Q: Which surface of the Ignisphaera DUF2299 domain-containing protein does this antibody Fv cover?

Target sequence: MFEEEFIGVEWVKKVEELLKGFGARFEAEESVRIHVGDVIVEVSESGGGFAIALSIEIPKSLSLEDVDRCANAYRDMLKLLVKSGTEPSYELDTSIGYTFLRATIELKDVSEVLDLLRKMLS

Starting VH and VL: VH: QVQLQQSGAELVKPGASVKLSCKASGYILKGGTYQWVKQRPGQGLEWIGEIYPFSGRKNYNQKFKGKATLTVDTSSSTAYMQLSSLTSEDSAVYYCANATYDSEYWGQGTTLTVSS VL: DVVMTQTPLSLPVSLGDQASISCRSSQSLESSPFYNNVHWYLQKPGQSPKLLIYKVSNRASGVPDRFSGSGSGTDFTLKISRVEAEDLGVYFCSQRLYSSVTFGGGTKLEIK

Folding the sequences together gives this model.
Amino acid sequence: MFEEEFIGVEWVKKVEELLKGFGARFEAEESVRIHVGDVIVEVSESGGGFAIALSIEIPKSLSLEDVDRCANAYRDMLKLLVKSGTEPSYELDTSIGYTFLRATIELKDVSEVLDLLRKMLS
Amino acid sequence: QVQLQQSGAELVKPGASVKLSCKASGYILKGGTYQWVKQRPGQGLEWIGEIYPFSGRKNYNQKFKGKATLTVDTSSSTAYMQLSSLTSEDSAVYYCANATYDSEYWGQGTTLTVSS
Amino acid sequence: DVVMTQTPLSLPVSLGDQASISCRSSQSLESSPFYNNVHWYLQKPGQSPKLLIYKVSNRASGVPDRFSGSGSGTDFTLKISRVEAEDLGVYFCSQRLYSSVTFGGGTKLEIK
């Protein structure tokens, strides 16, 4: 049996395999970031389990050109949350050059991560 | 005026742990993200990680995963970084910073010396 | 990992000269969600870094207009139109394309 400390590598490989099956656009490092239009869905380790965070950018200054983009991103985020069937936590996260509205779902293990991603990406 | 006051210099032995603090005061950017940066003498800057104060969400440079643990106490506007299993490679100045979209404030740095 | 290659390593100048510092990323930074999220810092001797330019071209509060930034994709430049003594120190670029931040190696701006 492999030790549990390989979870970070093994779970990333499992998520990558699933995402390749969906033809999703993603990047993987210590976490996995999935691009669903302008929604960023990020899978990471959290408190001995996992979290999936959905993020959309909130522009510092809104312009009329931004209105449709922001509205579409928010609508897509809500559609993903409905598909997930979960009750997320909402936060605003800001740092230099960005502000995100984030919806976060805490999960116990990689099996739950894979199940939820299948729901969202279907 | 925002100030980040970091804890004082530390002299520790290899194998020990240390917890560094970074207290924000003055005009506080309550939603701002706390970041930590390492700088060895005569070297460049190396990003350790960040913690979002309200969610507690963290991102780590992979090199520091397992080495650094970030926490924040929002009631006191204080960020913490614990460094574990210290070696001489951990001897450096450690900076904290607090950033919002267009503003970033840096603490004065904490010198950590790991010596037998 | 996105690598930021900063050039030159050392930039000797006379006061009043124009200075130009380059950062090149190993990947295009024109990507969601951090579109061209490149920043510039000055670290004076014995001091912590200080933000000069954020998101390519925006000057931080209190930064003189002799500092300007430009670039997109993989190539980014910081220019100082007329170098003053207070501008001396080490300049760093930084980027965020993913969850991690990386810095360029630094450029020491010093008197000839």

A: It covers several strands and their adjoining loops, where hydrophobic side chains lie among charged ones. All structures and outcomes here are computed, not measured. Numbering runs sequentially along each chain, and binder residues are marked VH or VL.

Q: What do VL Ser32→Thr and Phe34→Tyr do in CDR-L1?

A: Predicted affinity falls sharply. In the parent, VL Phe34 rests against target Tyr98 and Phe100, while VL Ser32 grazes the surface. The candidate cannot be placed reliably, so a poor fit for the added hydroxyl or methyl is only a guess.

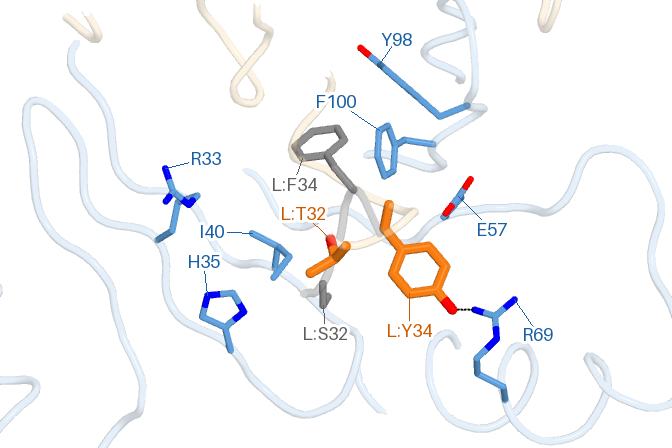
VL Ser32→Thr and Phe34→Tyr near target Ile40, Tyr98 and Phe100, with old side chains gray, new ones orange and target residues blue. In every panel, a dashed line is a polar contact in that particular model; a bond that most other predictions lack is treated as absent in the text.

Q: What about VH Ala99→Leu with VL Pro33→Met?

A: Predicted binding is much weaker, with no dependable pose. VL Pro33 normally sits against target Ile40 and Phe100, and VH Ala99 skims target residues 94–96. Longer side chains may not fit.

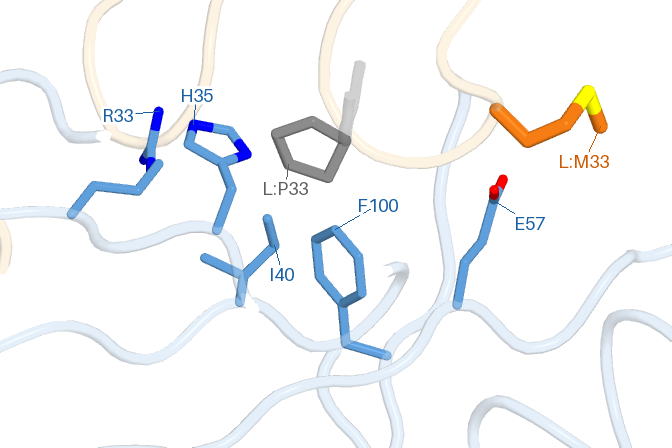
VL Pro33→Met, overlaid on the parent's pose, near target Ile40 and Phe100.

Q: And VH Glu50→Tyr, Tyr52→Phe, Asn59→Lys and Ser103→Asn?

A: Predicted binding is reduced. Without the hydroxyl, VH Phe52 still touches target Asp93 but loses the hydrogen bond to target Tyr98. The other substituted positions make little contact. Elsewhere, hydrogen bonds are both lost and gained, so the hydroxyl is only one possible cause.

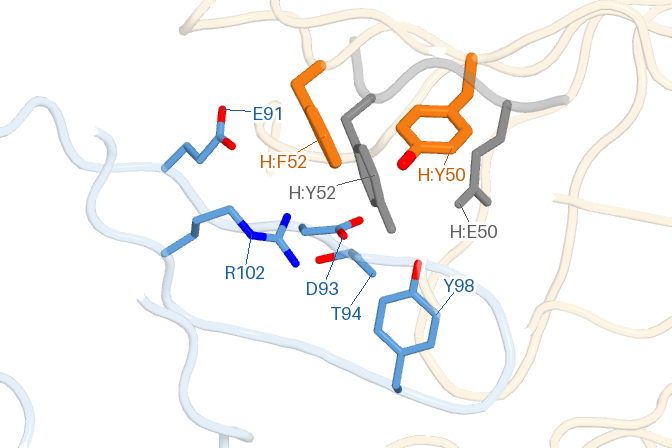
VH Tyr52→Phe and Glu50→Tyr near target Glu91, Asp93 and Tyr98.

Q: How do VH Glu50→Tyr and Ala99→Thr fare with VL Tyr54→Phe and Lys55→His?

A: They are predicted to diminish binding greatly. The parent's framework residue VL Tyr54 lies against target Ile96, and the other three touch only lightly. The new geometry is too uncertain to reveal a cause.

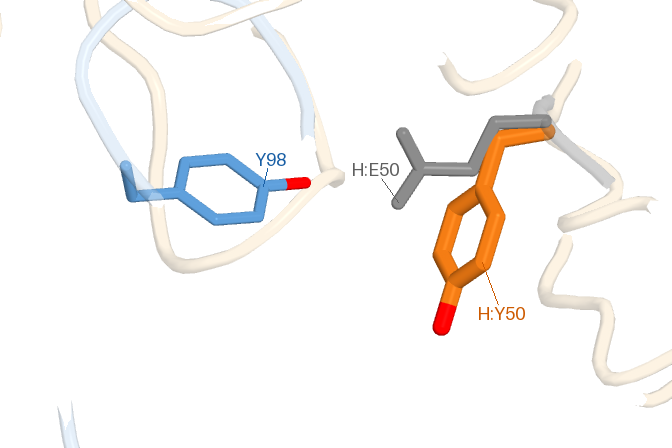
VH Glu50→Tyr, overlaid on the parent's pose, near target Tyr98.

Q: What follows from VH Pro53→Ile and VL Ser31→Asp?

A: Predicted affinity rises, and this candidate becomes the parent. VH position 53 makes no lasting contact before or after. VL Asp31 only brushes target Arg25, though their opposite charges may help. Elsewhere, VH Gln62 gains a hydrogen bond to target Glu30, and VH Thr33 switches its bond from target Thr94 to Ser95.

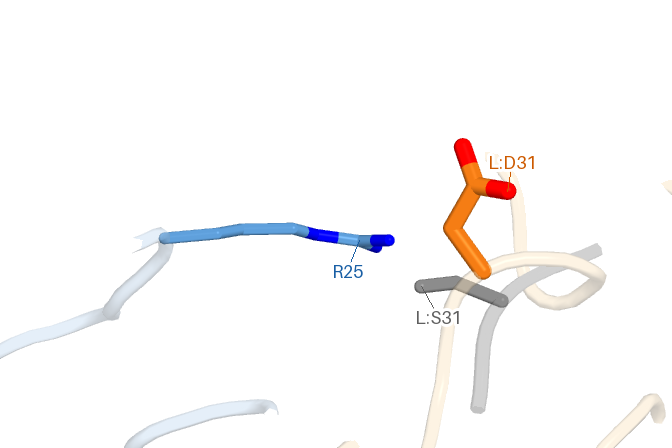
VL Ser31→Asp near target Arg25.

Q: What about VH Tyr52→Phe and Asp102→Leu with VL Asp31→Trp and Phe34→Tyr?

A: Predicted binding is far weaker, and the pose is unresolved. The substitutions remove the groups behind VH Asp102's salt bridge to target Lys60 and VH Tyr52's hydrogen bond to target Tyr98. Either loss could matter.

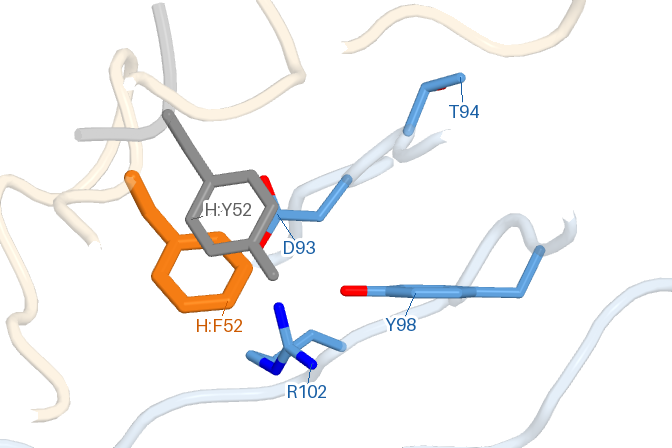
VH Tyr52→Phe near target Asp93, Thr94 and Tyr98.

Q: And VH Thr100→Ser with VL Asn37→Thr?

A: Predicted affinity falls steeply. In the parent, VH Thr100's backbone and VL Asn37 both hydrogen-bond to the backbone of target Ile96. No trustworthy pose emerges, but even these modest substitutions may disturb that arrangement.

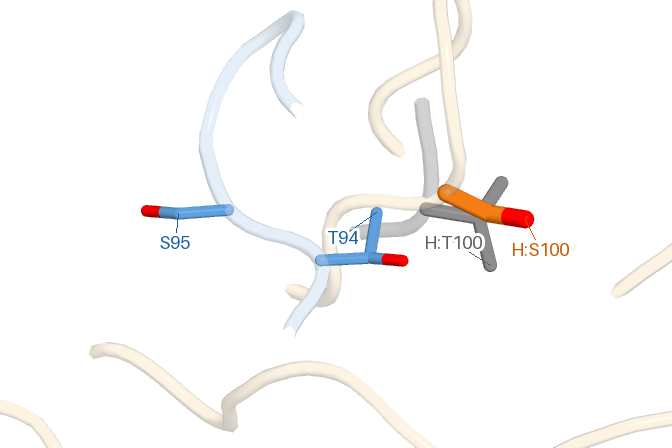
VH Thr100→Ser near target Thr94 and Ser95.

Q: How about VH Ala99→Tyr with VL Asn37→Leu?

A: Predicted binding is greatly reduced, leaving the placement uncertain. Leucine cannot reproduce VL Asn37's side-chain hydrogen bond, and tyrosine may crowd target residues 94–96.

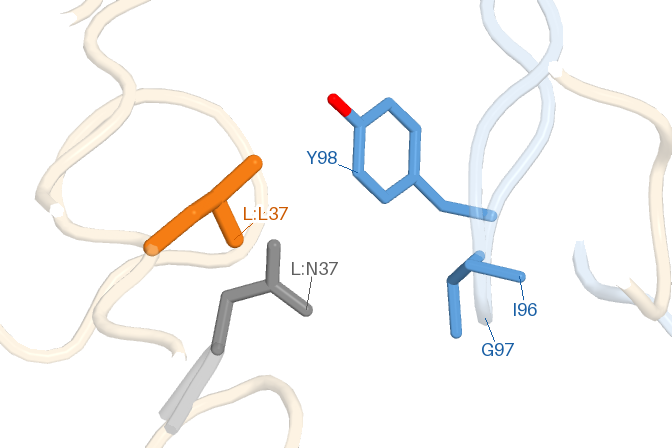
VL Asn37→Leu near target Ile96, Gly97 and Tyr98.

Q: What do VH Thr33→Ser and Phe54→Asp do?

A: Predicted binding is improved, and both carry forward. In CDR-H1, VH Ser33 keeps the hydrogen bond to target Ser95 with less packing. In CDR-H2, VH Asp54 gives up the ring's contact with target Glu91 and just grazes Leu92. These contacts do not explain the gain.

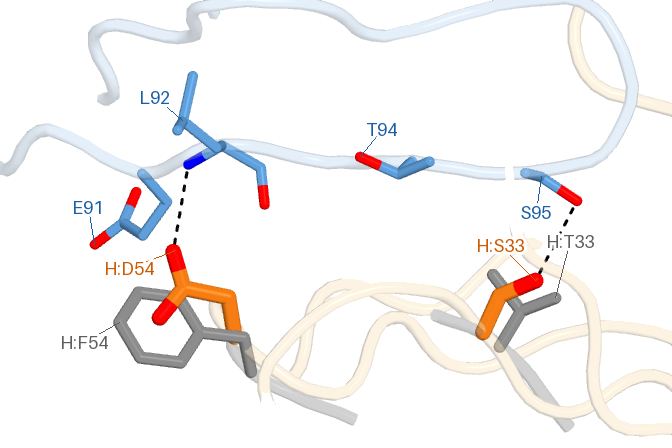
VH Thr33→Ser and Phe54→Asp near target Glu91, Leu92 and Ser95.

Q: What of VH Tyr52→Ile and Thr100→Ser with VL Ser32→Asp and Tyr98→Glu?

A: Predicted affinity falls far below the parent's. VH Tyr52 normally lies against target Asp93, Thr94 and Tyr98, and VL Tyr98 against target Glu27 and Arg33. Losing both rings plausibly costs packing, though there is no reliable pose to confirm it.

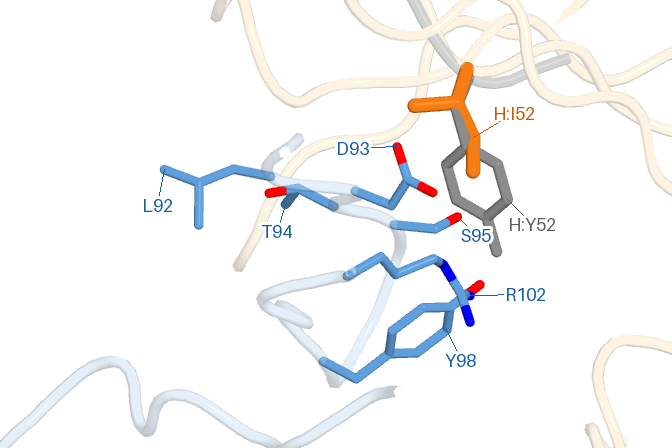
VH Tyr52→Ile, overlaid on the parent's pose, near target Asp93, Thr94 and Tyr98.

Q: And VH Tyr101→Glu with VL Ser100→Arg?

A: The pair is predicted to diminish binding sharply. In CDR-H3, VH Tyr101 contacts target Lys60, Gly97 and Tyr98, whereas VL Ser100 in CDR-L3 has no steady partner. The new contacts cannot be assigned, leaving the cause open.

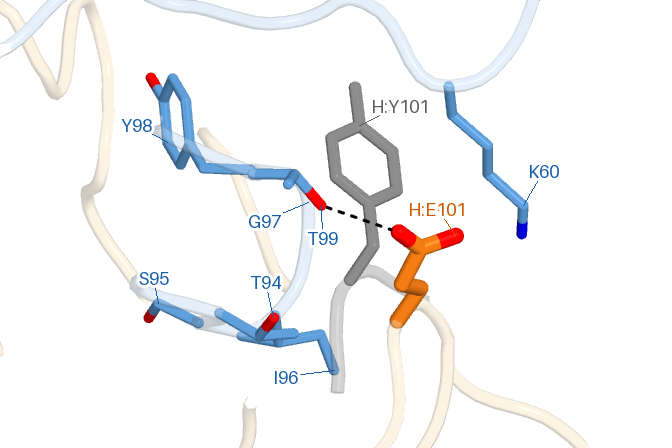
VH Tyr101→Glu near target Lys60, Gly97 and Tyr98.

Q: How do VH Ser103→Arg and VL Ser32→Asn fare?

A: Predicted binding is much weaker, without a settled pose. The parent's VH Ser103 skims target Ile96, and VL Ser32 skims target His35 and Ile40. Such light contact may still leave little room for larger residues.

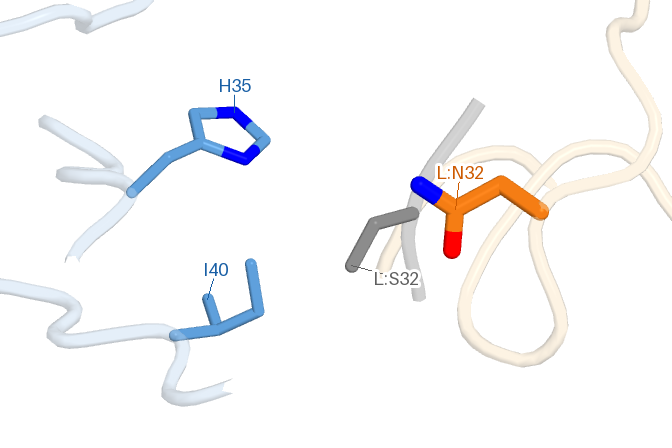
VL Ser32→Asn, overlaid on the parent's pose, near target His35 and Ile40.

Q: What about the reversion VH Asp54→Phe, together with VL Asn37→Tyr?

A: Predicted affinity falls heavily, and no clear pose forms. Earlier parents accommodate VH Phe54, so suspicion rests more on replacing VL Asn37's small, backbone-binding amide with a bulky ring.

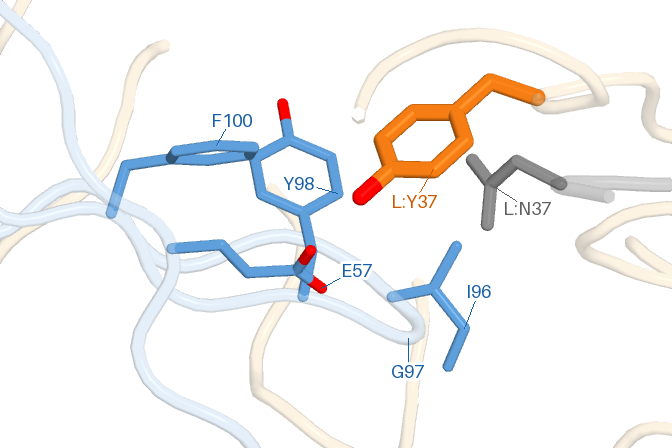
VL Asn37→Tyr near target Ile96, Gly97 and Tyr98.

Q: And VH Tyr52→Phe with VL Asp31→Glu, Tyr54→Ser and Tyr98→Ser?

A: Predicted binding is severely reduced. In this parent, VL Asp31 forms a salt bridge with target Arg25. Glutamate keeps that charge, but the serines remove rings that meet target Ile96, Glu27 and Arg33, and VH Tyr52 loses its hydroxyl. The pose is uncertain, and the effects cannot be separated.

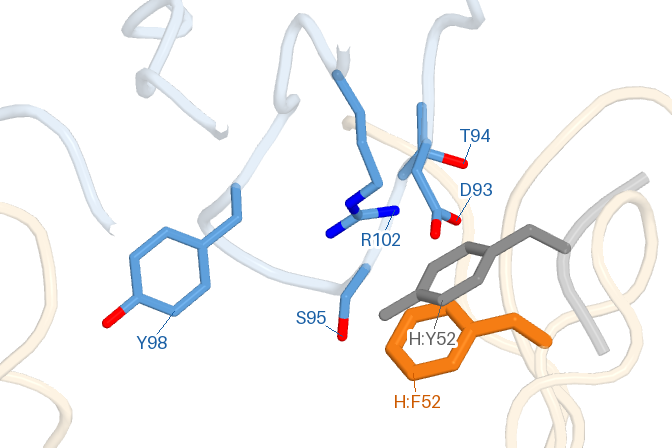
VH Tyr52→Phe near target Asp93, Ser95 and Tyr98.

Q: What happens with VH Leu29→Asp, Gly31→Phe and Tyr101→Glu plus VL Ser100→Arg?

A: Predicted binding is stronger, and all four enter the parent. Unlike the glycine, VH Phe31 rests on target Leu92 and forms a backbone-to-backbone hydrogen bond with target Thr94, which VH Asp29 only brushes. VH Glu101 keeps the tyrosine's partners, reaches target Pro59, and adds hydrogen bonds to target Thr94, Thr99 and the Lys60 backbone. VL Arg100 forms salt bridges with target Glu29 and Glu30.

Since VH Glu101 and VL Arg100 fare poorly as a pair alone, the CDR-H1 substitutions appear to supply the context they need.

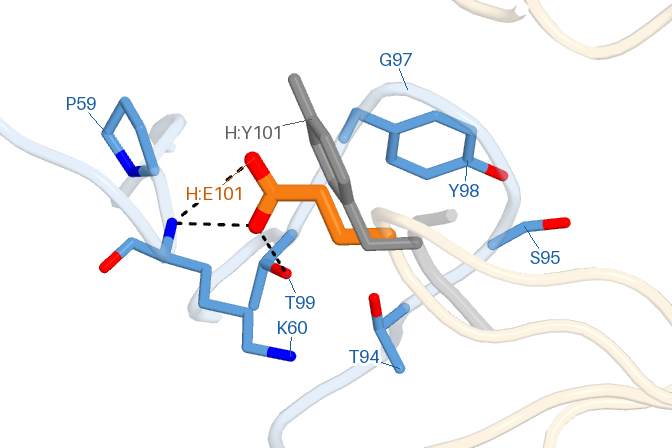
VH Tyr101→Glu near target Pro59, Lys60, Gly97 and Thr99.

Q: What about VH Phe31→Leu and Thr100→Leu with VL Phe34→Ile and Lys55→Leu?

A: Predicted affinity falls sharply. VH Leu31 preserves its position's contacts, but VH Leu100 loses the backbone bond to target Ile96, and VL Ile34 no longer reaches target Phe100. VL Leu55 forfeits a salt bridge to target Glu57 and a hydrogen bond to target Gly97. VH Ser33 and Gln35 also lose their bonds to target Ser95, suggesting a wider loosening.

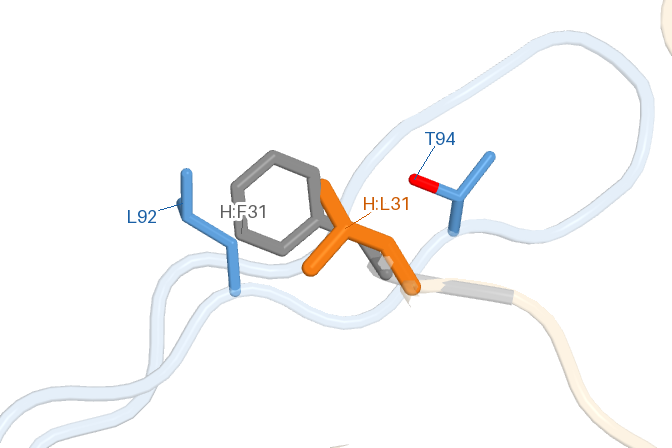
VH Phe31→Leu near target Leu92 and Thr94.

Q: Which candidate is best overall?

A: The one combining VH Leu29→Asp, Gly31→Phe, Thr33→Ser, Pro53→Ile, Phe54→Asp and Tyr101→Glu with VL Ser31→Asp and Ser100→Arg. Its predicted binding is far stronger than the starting design's, and its interface is modelled with confidence.

Its sequences: VH: QVQLQQSGAELVKPGASVKLSCKASGYIDKFGSYQWVKQRPGQGLEWIGEIYIDSGRKNYNQKFKGKATLTVDTSSSTAYMQLSSLTSEDSAVYYCANATEDSEYWGQGTTLTVSS VL: DVVMTQTPLSLPVSLGDQASISCRSSQSLEDSPFYNNVHWYLQKPGQSPKLLIYKVSNRASGVPDRFSGSGSGTDFTLKISRVEAEDLGVYFCSQRLYSRVTFGGGTKLEIK

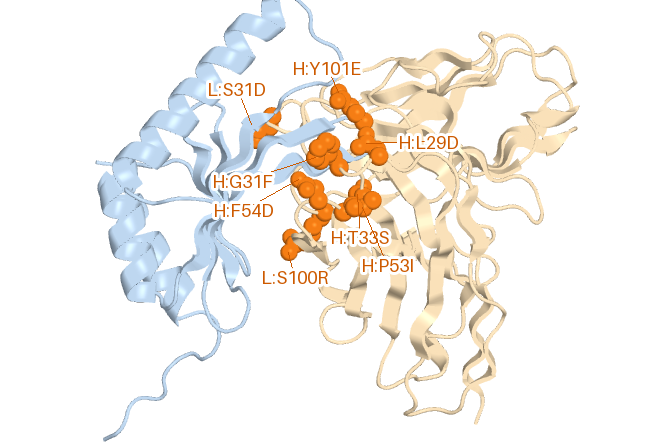
The whole final complex, with the target pale blue, the binder pale orange and side chains that differ from the start as orange spheres.

Q: What does this target want from a binder?

A: The predictions favor a hydrogen-bonded grip on target residues 94–99, using the backbones of VH Phe31 and Thr100 along with polar residues: VH Ser33, Gln35, Tyr52 and Glu101, and VL Asn37. Rings supply the surrounding packing, with VH Phe31 on target Leu92, VL Tyr54 on target Ile96, VL Pro33 and Phe34 on target Phe100, and VL Tyr98 on target Arg33. Complementary charges complete the interface, pairing VL Asp31 with target Arg25, VL Lys55 with target Glu57, and VL Arg100 with target Glu29 and Glu30.

They disfavor candidates that replace VH Tyr52, VH Thr100, VL Phe34 or VL Asn37, or enlarge VH Ala99 or VL Ser32, although none of these substitutions appears alone. VH Glu101 and VL Arg100 are favored only alongside VH Asp29 and Phe31, so those four are best kept together.